Interviewer: The target is an ArsR family transcriptional regulator from Mycobacteriales: MSGREELLDLADRWAGLFKLLGDPTRLRLLAVMHHRAPGTATVTDLAEATGVRVATASAALRAMEAAGVVSGERVGREVRYTLDNSRIHDVLHHVGFSHDSYSHESLD

The starting binder is an antibody Fv, numbered sequentially along each chain: VH: QVQLQQSGPRLVRPSQTLSLTCAISGDSIKNEFTFWSWIRQSPSRGLEWLGRTYPKPPNFNKYAVSVESRITVNPDTSRNQFTLQLNSVTPEDTALYYCARGPDIRYYYDVLKYWGQGTLVTVSS VL: QSALTQPASVSGSPGQSITISCTGTSSDVGWFYYVHWYQQHPDKAPKVLLYEDSKRPSGVSSRFSGSKSGNTASLTISGLQAEDQADYHCQSAARLYRAVFGGGTKLTVL

Predicted structure:
């Protein structure tokens, strides 16, 4: 693959990711999940935190689960959702959803 | 610096419970940003993730499908350690067992950087 | 739950380049997900070699490089040296909380 073809392919891949994140409901849900401890947020919690109806939050979460972005886990009679994708996590962190000054653990 | 020290028996009879302990130094088991995992390694299956614990309620524990009916991973916050219990073992559970720190939910990577020294467990009569 | 496919063994002579493949599906190795690589010498725990497809931690030689095309990630070792003789494992980062490993590759330096 030529360098130009690689560049265009990279743009297409990022466009797909930005289209996934460009939905206001999805991004709000991800932001809330990013700030909470994993496995703590129910669909109702997420709907309340983002100001959308439970049905709207539920549909967005299922779509994101099918896309490999979040995972749902049943705990008793509840389903709890967690951000479960490294690339999405990287993007959220990079654009400022990590505001604390705690030490960054590095592989270097 | 984070170090993980394993302990536990090296020989277990079939049908019994395998129990291993991983003691943590240089970090806390209560670190709200990380999981604590068990992995095993055998010649036939290579590295195999078994499960993890996250020691905040509801203890967001997850186990590999292949062992989920027999496995428990528990934090022990008073001793800064976590344990693996694998019930009803067979010779197919013979493997080198590792504990590891990770993944870390603060950072954009999920690589396992810190591993215990490994414990070779043989399941045999 | 699917394991990633690696060759069981590869070999090369000092100074040569070798490549170890790690093949999965669009649900674990494709562009949307990261692959990590570990090096494991005998009687030692795995050590991070590459992360996020191709990034090297400090202290890892530039002789180690990673790439990914389609559903196959590749680890390339150039200028092969005797100390590179080890087992090499790939890991999918498709799920942050459930590591999926390849079967491992034993590299023999001839």
């Amino acid at each position: 693959m030529s360098g130009r073809e690689e560049l265009l392919d990279l743009a297409d891949r990022w466009a797909g990711l930005f289209k996934l994140l460009g939905d206001p409901t999805r991004l709000r849900l991800l932001a809330v999940m990013h700030h909470r401890a994993p496995g703590t947020a129910t669909v109702t919690d997420l709907a309340e935190a983002t100001g959308v109806r439970v049905a709207t939050a539920s549909a967005a979460l299922r779509a994101m689960e099918a896309a490999g972005v979040v995972s749902g886990e049943r705990v008793g009679r509840e389903v709890r959702y967690t951000l479960d994708n490294s690339r999405i996590h990287d993007v959220l962190h990079h654009v400022g959803f990590s505001h604390d000054s705690y030490s960054h653990e590095s592989l270097d | 610096q984070v170090q993980l020290q394993q302990s536990g028996p090296r020989l277990v009879r079939p049908s019994q419970t395998l129990s291993l302990t991983c003691a943590i130094s240089g970090d806390s088991i209560k670190n709200e940003f990380t999981f604590w995992s068990w992995i095993r390694q055998s010649p036939s299956r290579g590295l195999e993730w078994l499960g993890r614990t996250y020691p905040k309620p509801p203890n967001f524990n997850k186990y590999a499908v292949s062992v989920e009916s027999r496995i428990t991973v528990n934090p022990d916050t008073s001793r800064n350690q976590f344990t693996l219990q694998l019930n009803s073992v067979t010779p197919e559970d013979t493997a080198l067992y590792y504990c590891a720190r990770g993944p870390d939910i603060r950072y954009y990577y999920d690589v396992l950087k810190y591993w215990g020294q490994g414990t070779l467990v043989t399941v045999s009569s | 739950q699917s394991a990633l496919t690696q060759p069981a063994s590869v070999s090369g002579s000092p100074g040569q380049s070798i490549t170890i493949s790690c093949t999965g599906t669009s649900s674990d190795v494709g562009w949307f997900y990261y692959v990590h690589w570990y090096q494991q010498h005998p009687d030692k725990a795995p050590k991070v070699l590459l992360y996020e497809d191709s990034k090297r931690p400090s202290g890892v030689s530039s002789r180690f490089s990673g790439s990914k095309s389609g559903n196959t990630a590749s680890l390339t070792i150039s200028g092969l040296q005797a100390e590179d003789q080890a087992d090499y494992h790939c890991q999918s980062a498709a799920r942050l909380y459930r590591a999926v490993f390849g079967g491992g590759t034993k590299l023999t330096v001839l």

Where does it sit?

Designer: VH covers the target's loop around Pro38 and reaches Glu73 and the tail near Glu105. VL lies against the helix bearing Trp14 and Leu17 and the stretch from Asp84 to Asp90. Antibody residues carry a VH or VL label here; the others are the target's. All structures and binding outcomes are computed, with no experiment behind them.

Interviewer: Could glycine in place of VL Leu96 cost the binder some of its grip?

Designer: No, the predicted grip stays about the same. This CDR-L3 residue stops packing against Asp84 but keeps its backbone hydrogen bond to it, which needs no side chain. The starting design remains the template, meaning the best so far and the basis of the next variant.

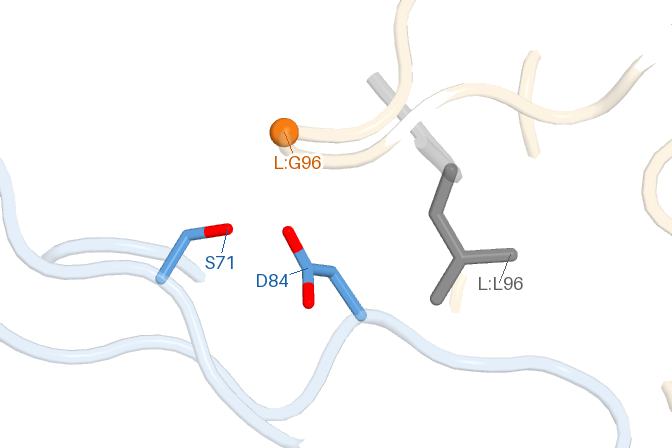
Glycine in place of VL Leu96 near Ser71 and Asp84, with the old side chain gray, the new residue orange and target residues blue. The close-ups each come from a single predicted structure, whose polar contacts are dashed; the description keeps to bonds found in a majority of the models.

Interviewer: Does binding get worse or better with tyrosine in place of VH Arg106?

Designer: Better, the predictions say. The arginine in CDR-H3 only grazes His89, His93 and Ser103. Tyrosine rests against His34, His99 and Tyr102 and hydrogen-bonds to the His34 backbone. Its ring plausibly suits these aromatic neighbours, although contacts elsewhere shift too. The mutation joins the template.

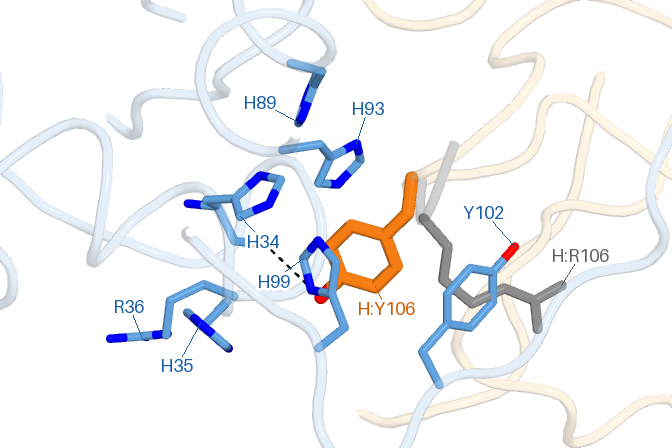
Tyrosine in place of VH Arg106, with the target's His34, His99 and Tyr102.

Interviewer: Asparagine in place of VH Tyr106: good idea or bad idea?

Designer: Bad idea; predicted binding drops. The ring's packing and hydrogen bond give way to a faint touch on His99, and VH Tyr109 loses contact with Ser86 and His89. Asparagine may be too short for this space. Tyrosine stays.

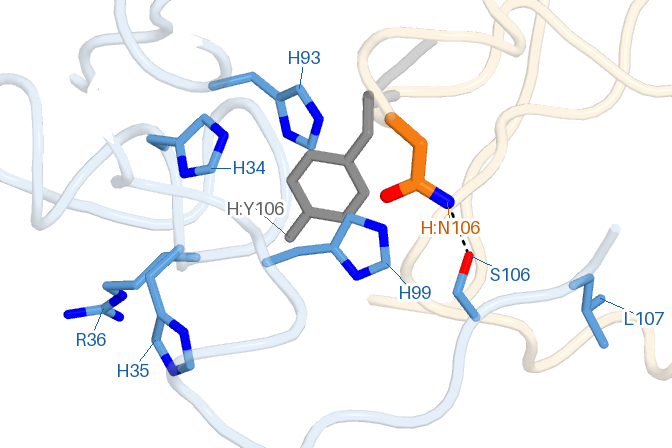
Asparagine in place of VH Tyr106, with the target's His34 and His99.

Interviewer: How does leucine in place of VL Phe32 alter recognition of the target?

Designer: Modelled recognition improves. Phenylalanine in CDR-L1 contacts Leu17, Gly68, Val69, Asn85 and Ile88, whereas leucine keeps only Gly68. However, VL Trp31 now reaches Leu10, and VL Ser69 hydrogen-bonds to Glu6. The smaller side chain may let VL settle better against that helix. Leucine is carried forward.

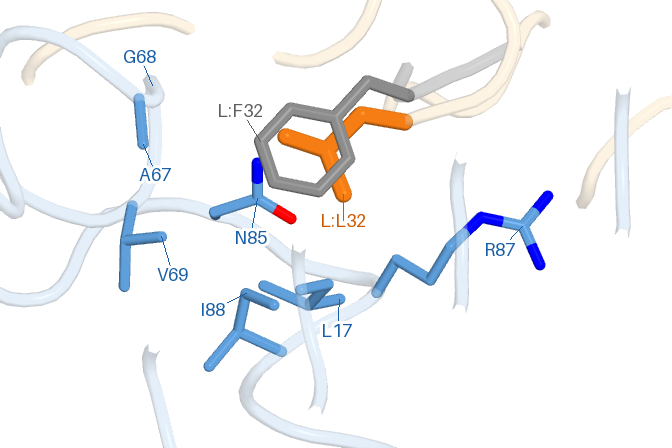
Leucine in place of VL Phe32, with the target's Leu17, Gly68 and Ile88.

Interviewer: Is asparagine in place of VH Phe33 an upgrade?

Designer: More of a sidegrade, as predicted. Either side chain in CDR-H1 lies against Tyr102, so that contact apparently needs no ring. Extra packing elsewhere on Leu107 and Asp108 brings no clear benefit, and the template is unchanged.

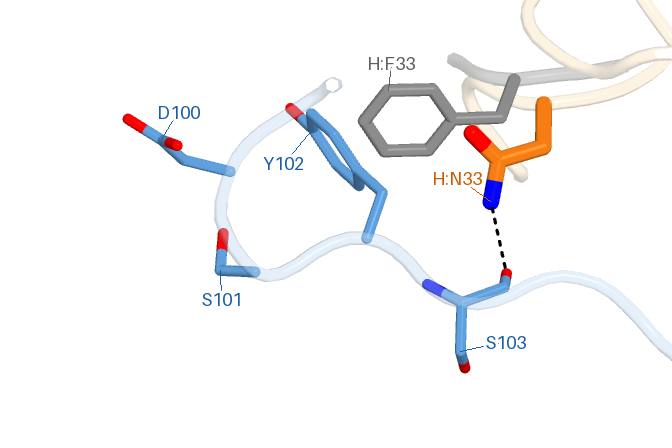
Asparagine in place of VH Phe33, beside the target's Tyr102.

Interviewer: How does binding shift, if at all, with lysine in place of VH Tyr106?

Designer: Computed binding hardly shifts. In this template, tyrosine packs against His34, Arg36 and His99 and makes hydrogen bonds, while lysine merely brushes His89 and Ser103. New contacts from VH Tyr108 to Leu83 and VL Leu32 to Ile88 may compensate. Tyrosine is retained, but its ring seems replaceable.

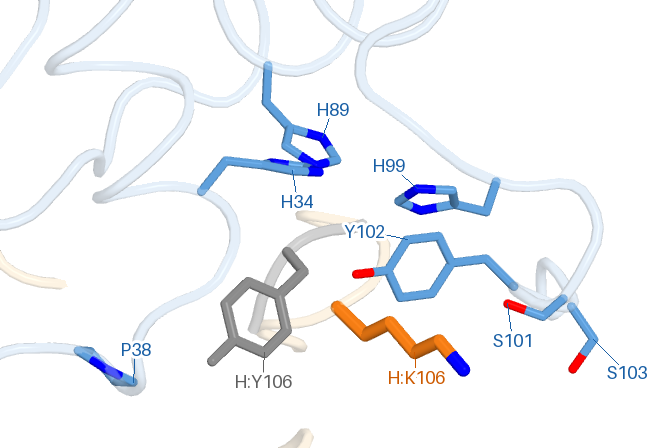
Lysine in place of VH Tyr106, with the target's His34, His89, His99 and Ser103.

Interviewer: Could isoleucine in place of VH Val111 loosen the grip?

Designer: No, the grip is expected to stay as before. Both residues only skim Leu107 in the target's tail, so the extra carbon seems to find little to hold. The template keeps valine.

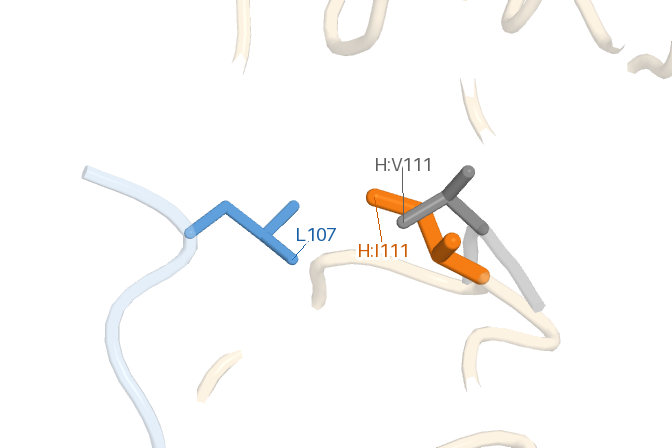
Isoleucine in place of VH Val111, near the target's Leu107.

Interviewer: Is binding worse or better with leucine in place of VH Tyr114?

Designer: Most likely neither, going by the prediction. Tyrosine hydrogen-bonds to Glu105, and leucine has no lasting contact with the target. That bond appears dispensable, perhaps because water can satisfy the glutamate instead. The mutation is not adopted.

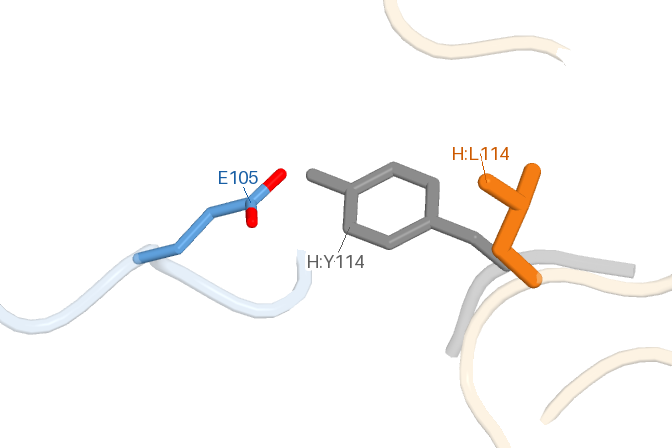
Leucine in place of VH Tyr114, near the target's Glu105.

Interviewer: Glycine in place of VH Tyr108: good or bad for binding?

Designer: Neither, really; modelled binding holds steady. This tyrosine has no stable contact with the target in the template, and glycine only grazes Ser86. Even a large CDR-H3 side chain can apparently contribute little. The template stands.

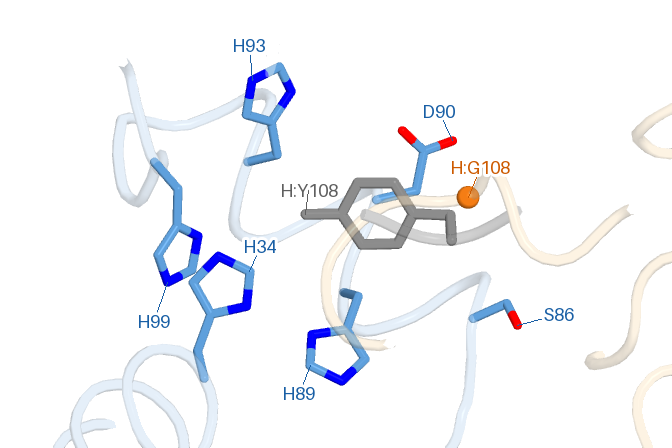
Glycine in place of VH Tyr108, with the target's Ser86, His89 and Asp90.

Interviewer: What does tyrosine in place of VH Asp104 do to recognition?

Designer: Predicted recognition is essentially unchanged. A glancing contact with Tyr102 becomes a glancing contact with His104, so the ring finds no snug seat. VL Ser58 gains contact with Asp108, to no evident advantage. Aspartate stays.

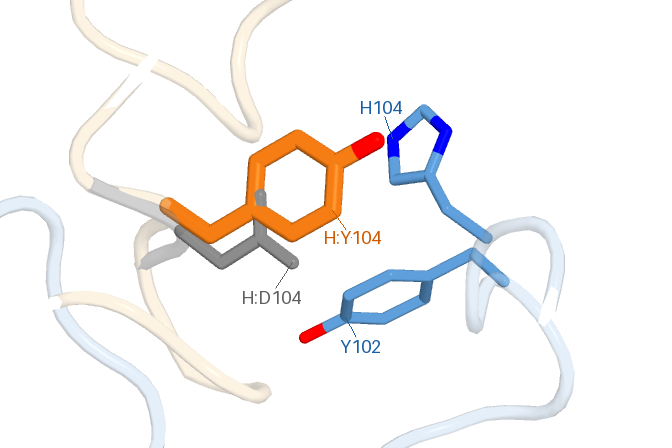
Tyrosine in place of VH Asp104, with the target's Tyr102 and His104.

Interviewer: Would glycine in place of VH Phe33 be an upgrade?

Designer: No, a predicted sidegrade. Its packing against Tyr102 disappears, while hydrogen bonds appear from VH Tyr107 to Ser103 and from VH Tyr108 to Ser86. Together with the asparagine variant, this suggests a tolerant position. Phenylalanine remains in the template.

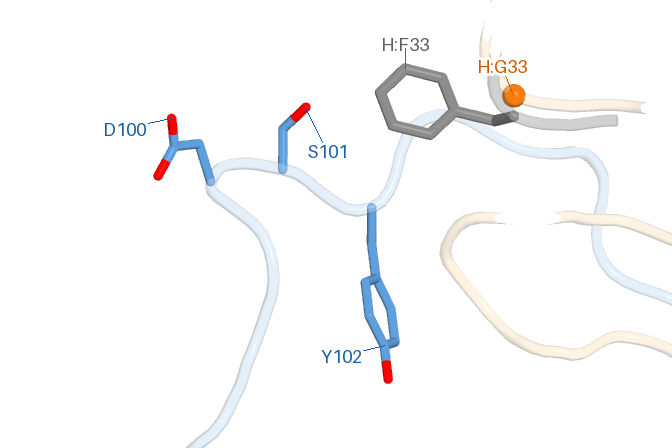
Glycine in place of VH Phe33, with the target's Asp100, Ser101 and Tyr102.

Interviewer: Does binding shift with glycine in place of VL Tyr97?

Designer: Not appreciably, in the predictions. The CDR-L3 tyrosine leans on Pro38 and Thr82, and glycine holds neither. The contacts don't explain why that loss is tolerated. The template keeps tyrosine.

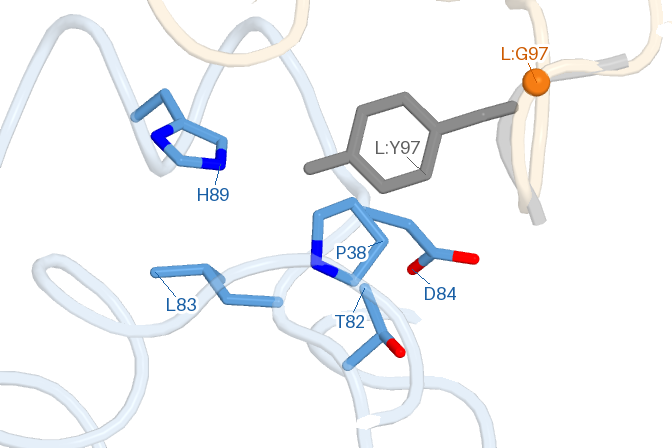
Glycine in place of VL Tyr97, with the target's Pro38 and Thr82.

Interviewer: Could threonine in place of VL Tyr97 cost some grip?

Designer: Yes, the predicted grip loosens. Threonine scarcely reaches Pro38, but losing the ring cannot be the whole reason, since glycine is tolerated. VL Arg95 and VL Leu96 both let go of Ser71, with the latter engaging Asp84 instead. Threonine branches close to the backbone and may nudge the loop into a poorer arrangement. Tyrosine stays.

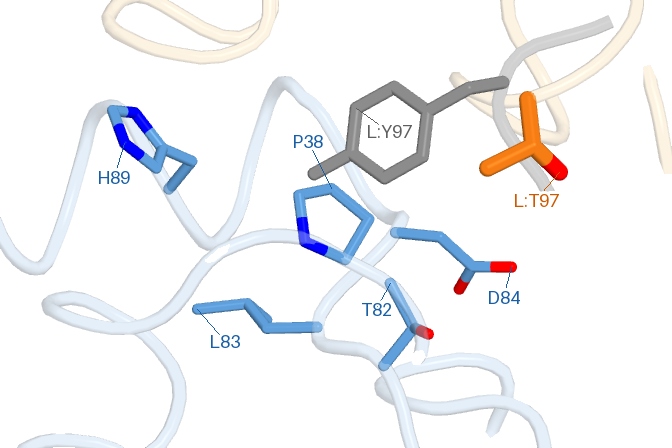
Threonine in place of VL Tyr97, with the target's Pro38, Thr82 and Asp84.

Interviewer: Does asparagine in place of VH Asp104 make binding worse or better?

Designer: Worse, by prediction, even though a faint contact with Tyr102 becomes a hydrogen bond. Losing the charge is an unlikely explanation alone, because tyrosine is tolerated here. VL Arg95 and VL Leu96 again lose Ser71, which may matter, but the local contacts don't account for the result. Aspartate is retained.

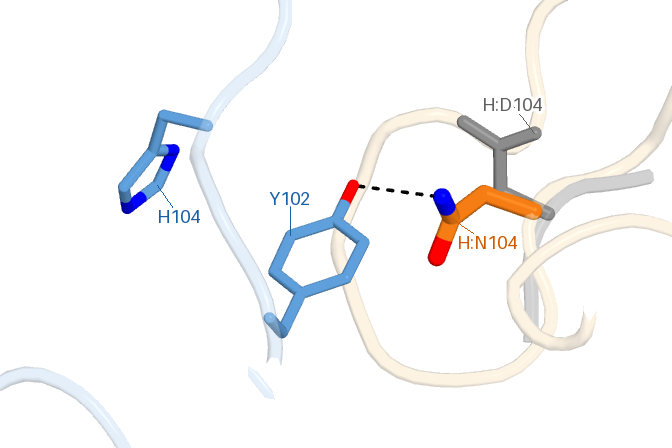
Asparagine in place of VH Asp104, with the target's Tyr102 and His104.

Interviewer: Tyrosine in place of VH Phe60: good idea or bad?

Designer: Good idea; predicted affinity rises. The CDR-H2 ring keeps its seat on Pro38 and Gly39 and adds packing and a hydrogen bond with Glu73. The new hydroxyl is a natural donor for that carboxylate, which probably explains the gain. VL Arg95 also forms a salt bridge with Glu65. This variant becomes the template.

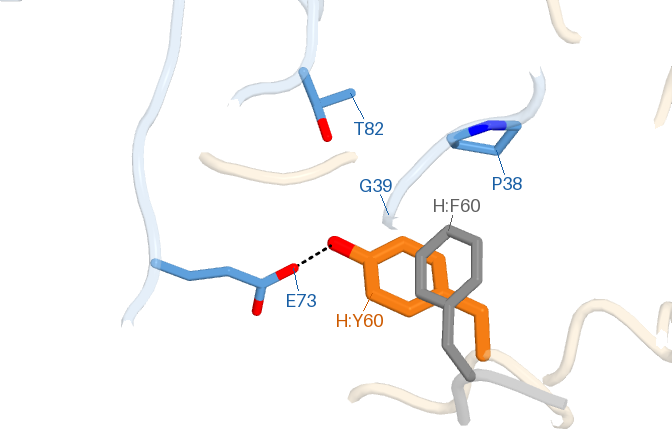
Tyrosine in place of VH Phe60, with the target's Pro38, Gly39 and Glu73.

Interviewer: How does methionine in place of VL Arg95 alter recognition?

Designer: Computed recognition stays much the same. Arginine's salt bridge to Glu65 and hydrogen bonds to Ser71 and Gly72 vanish, leaving methionine brushing Ser71 and Asp84. Those polar contacts may barely repay the cost of shedding water, or a new hydrogen bond from VH Tyr107 to His93 may compensate. Arginine stays.

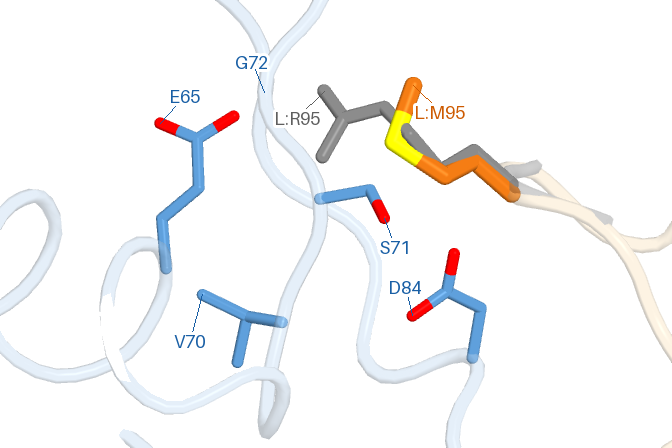
Methionine in place of VL Arg95, with the target's Glu65, Ser71, Gly72 and Asp84.

Interviewer: Is phenylalanine in place of VL Leu32 an upgrade?

Designer: No, a predicted downgrade. The restored ring regains its broad contacts, including Leu17, Val69 and Ile88, but VL Ser69 loses its hydrogen bond to Glu6 and VL Asp53 its salt bridge to Arg87. This mirrors the earlier swap, suggesting that the ring compromises the surrounding fit. Leucine stays.

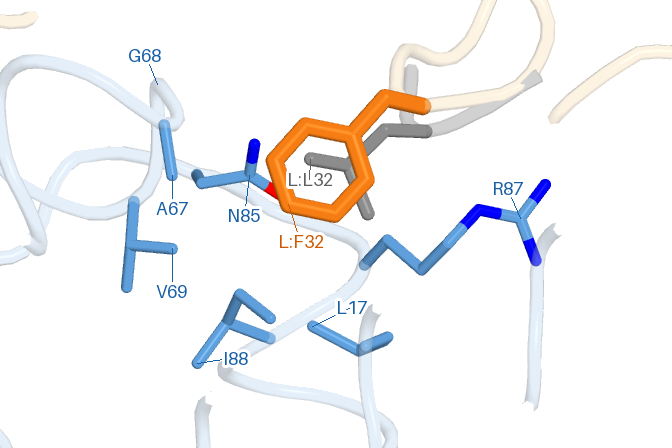
Phenylalanine in place of VL Leu32, with the target's Leu17, Gly68, Arg87 and Ile88.

Interviewer: Which design comes out best overall?

Designer: The one with tyrosine in place of VH Arg106, leucine in place of VL Phe32 and tyrosine in place of VH Phe60. It is predicted to bind far better than the starting design, with a confidently modelled interface: VH: QVQLQQSGPRLVRPSQTLSLTCAISGDSIKNEFTFWSWIRQSPSRGLEWLGRTYPKPPNYNKYAVSVESRITVNPDTSRNQFTLQLNSVTPEDTALYYCARGPDIYYYYDVLKYWGQGTLVTVSS VL: QSALTQPASVSGSPGQSITISCTGTSSDVGWLYYVHWYQQHPDKAPKVLLYEDSKRPSGVSSRFSGSKSGNTASLTISGLQAEDQADYHCQSAARLYRAVFGGGTKLTVL

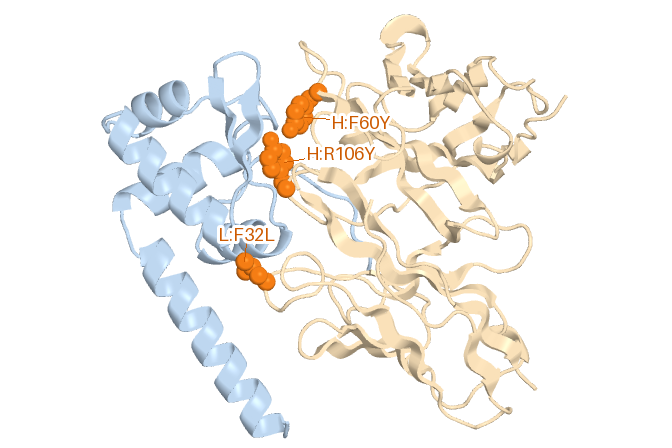
The final complex, with the target pale blue, the binder pale orange, and VH Tyr60, VH Tyr106 and VL Leu32 as orange spheres.

Interviewer: So what does this target want from a binder?

Designer: The predictions favor a ring with a hydrogen-bond donor at VH 60, covering Pro38 while reaching Glu73. At VH 106 they favor tyrosine against His34 and His99, although lysine does about as well. At VL 32, beside Gly68, they prefer leucine to phenylalanine, even though it touches less of the target.

Around these, VH Phe35, VH Tyr54 and VH Ile105 enclose Pro38, and VL Trp31 lies on the helix from Leu10 to Leu17. VL Tyr34 hydrogen-bonds to Asp90. Salt bridges pair VH Lys62 with Glu73, VH Arg101 with Glu105 and VL Asp53 with Arg87. No variant changes those residues, so their individual worth is unknown.

The substitutions at VH 33, 108, 111 and 114 and at VL 95 and 96 make little predicted difference. The choices to avoid are asparagine at VH 104 or 106, threonine at VL 97, and a return to arginine at VH 106 or phenylalanine at VL 32 or VH 60. Overall, the predictions favor side chains that suit their own patch while letting the neighbouring loops stay well seated.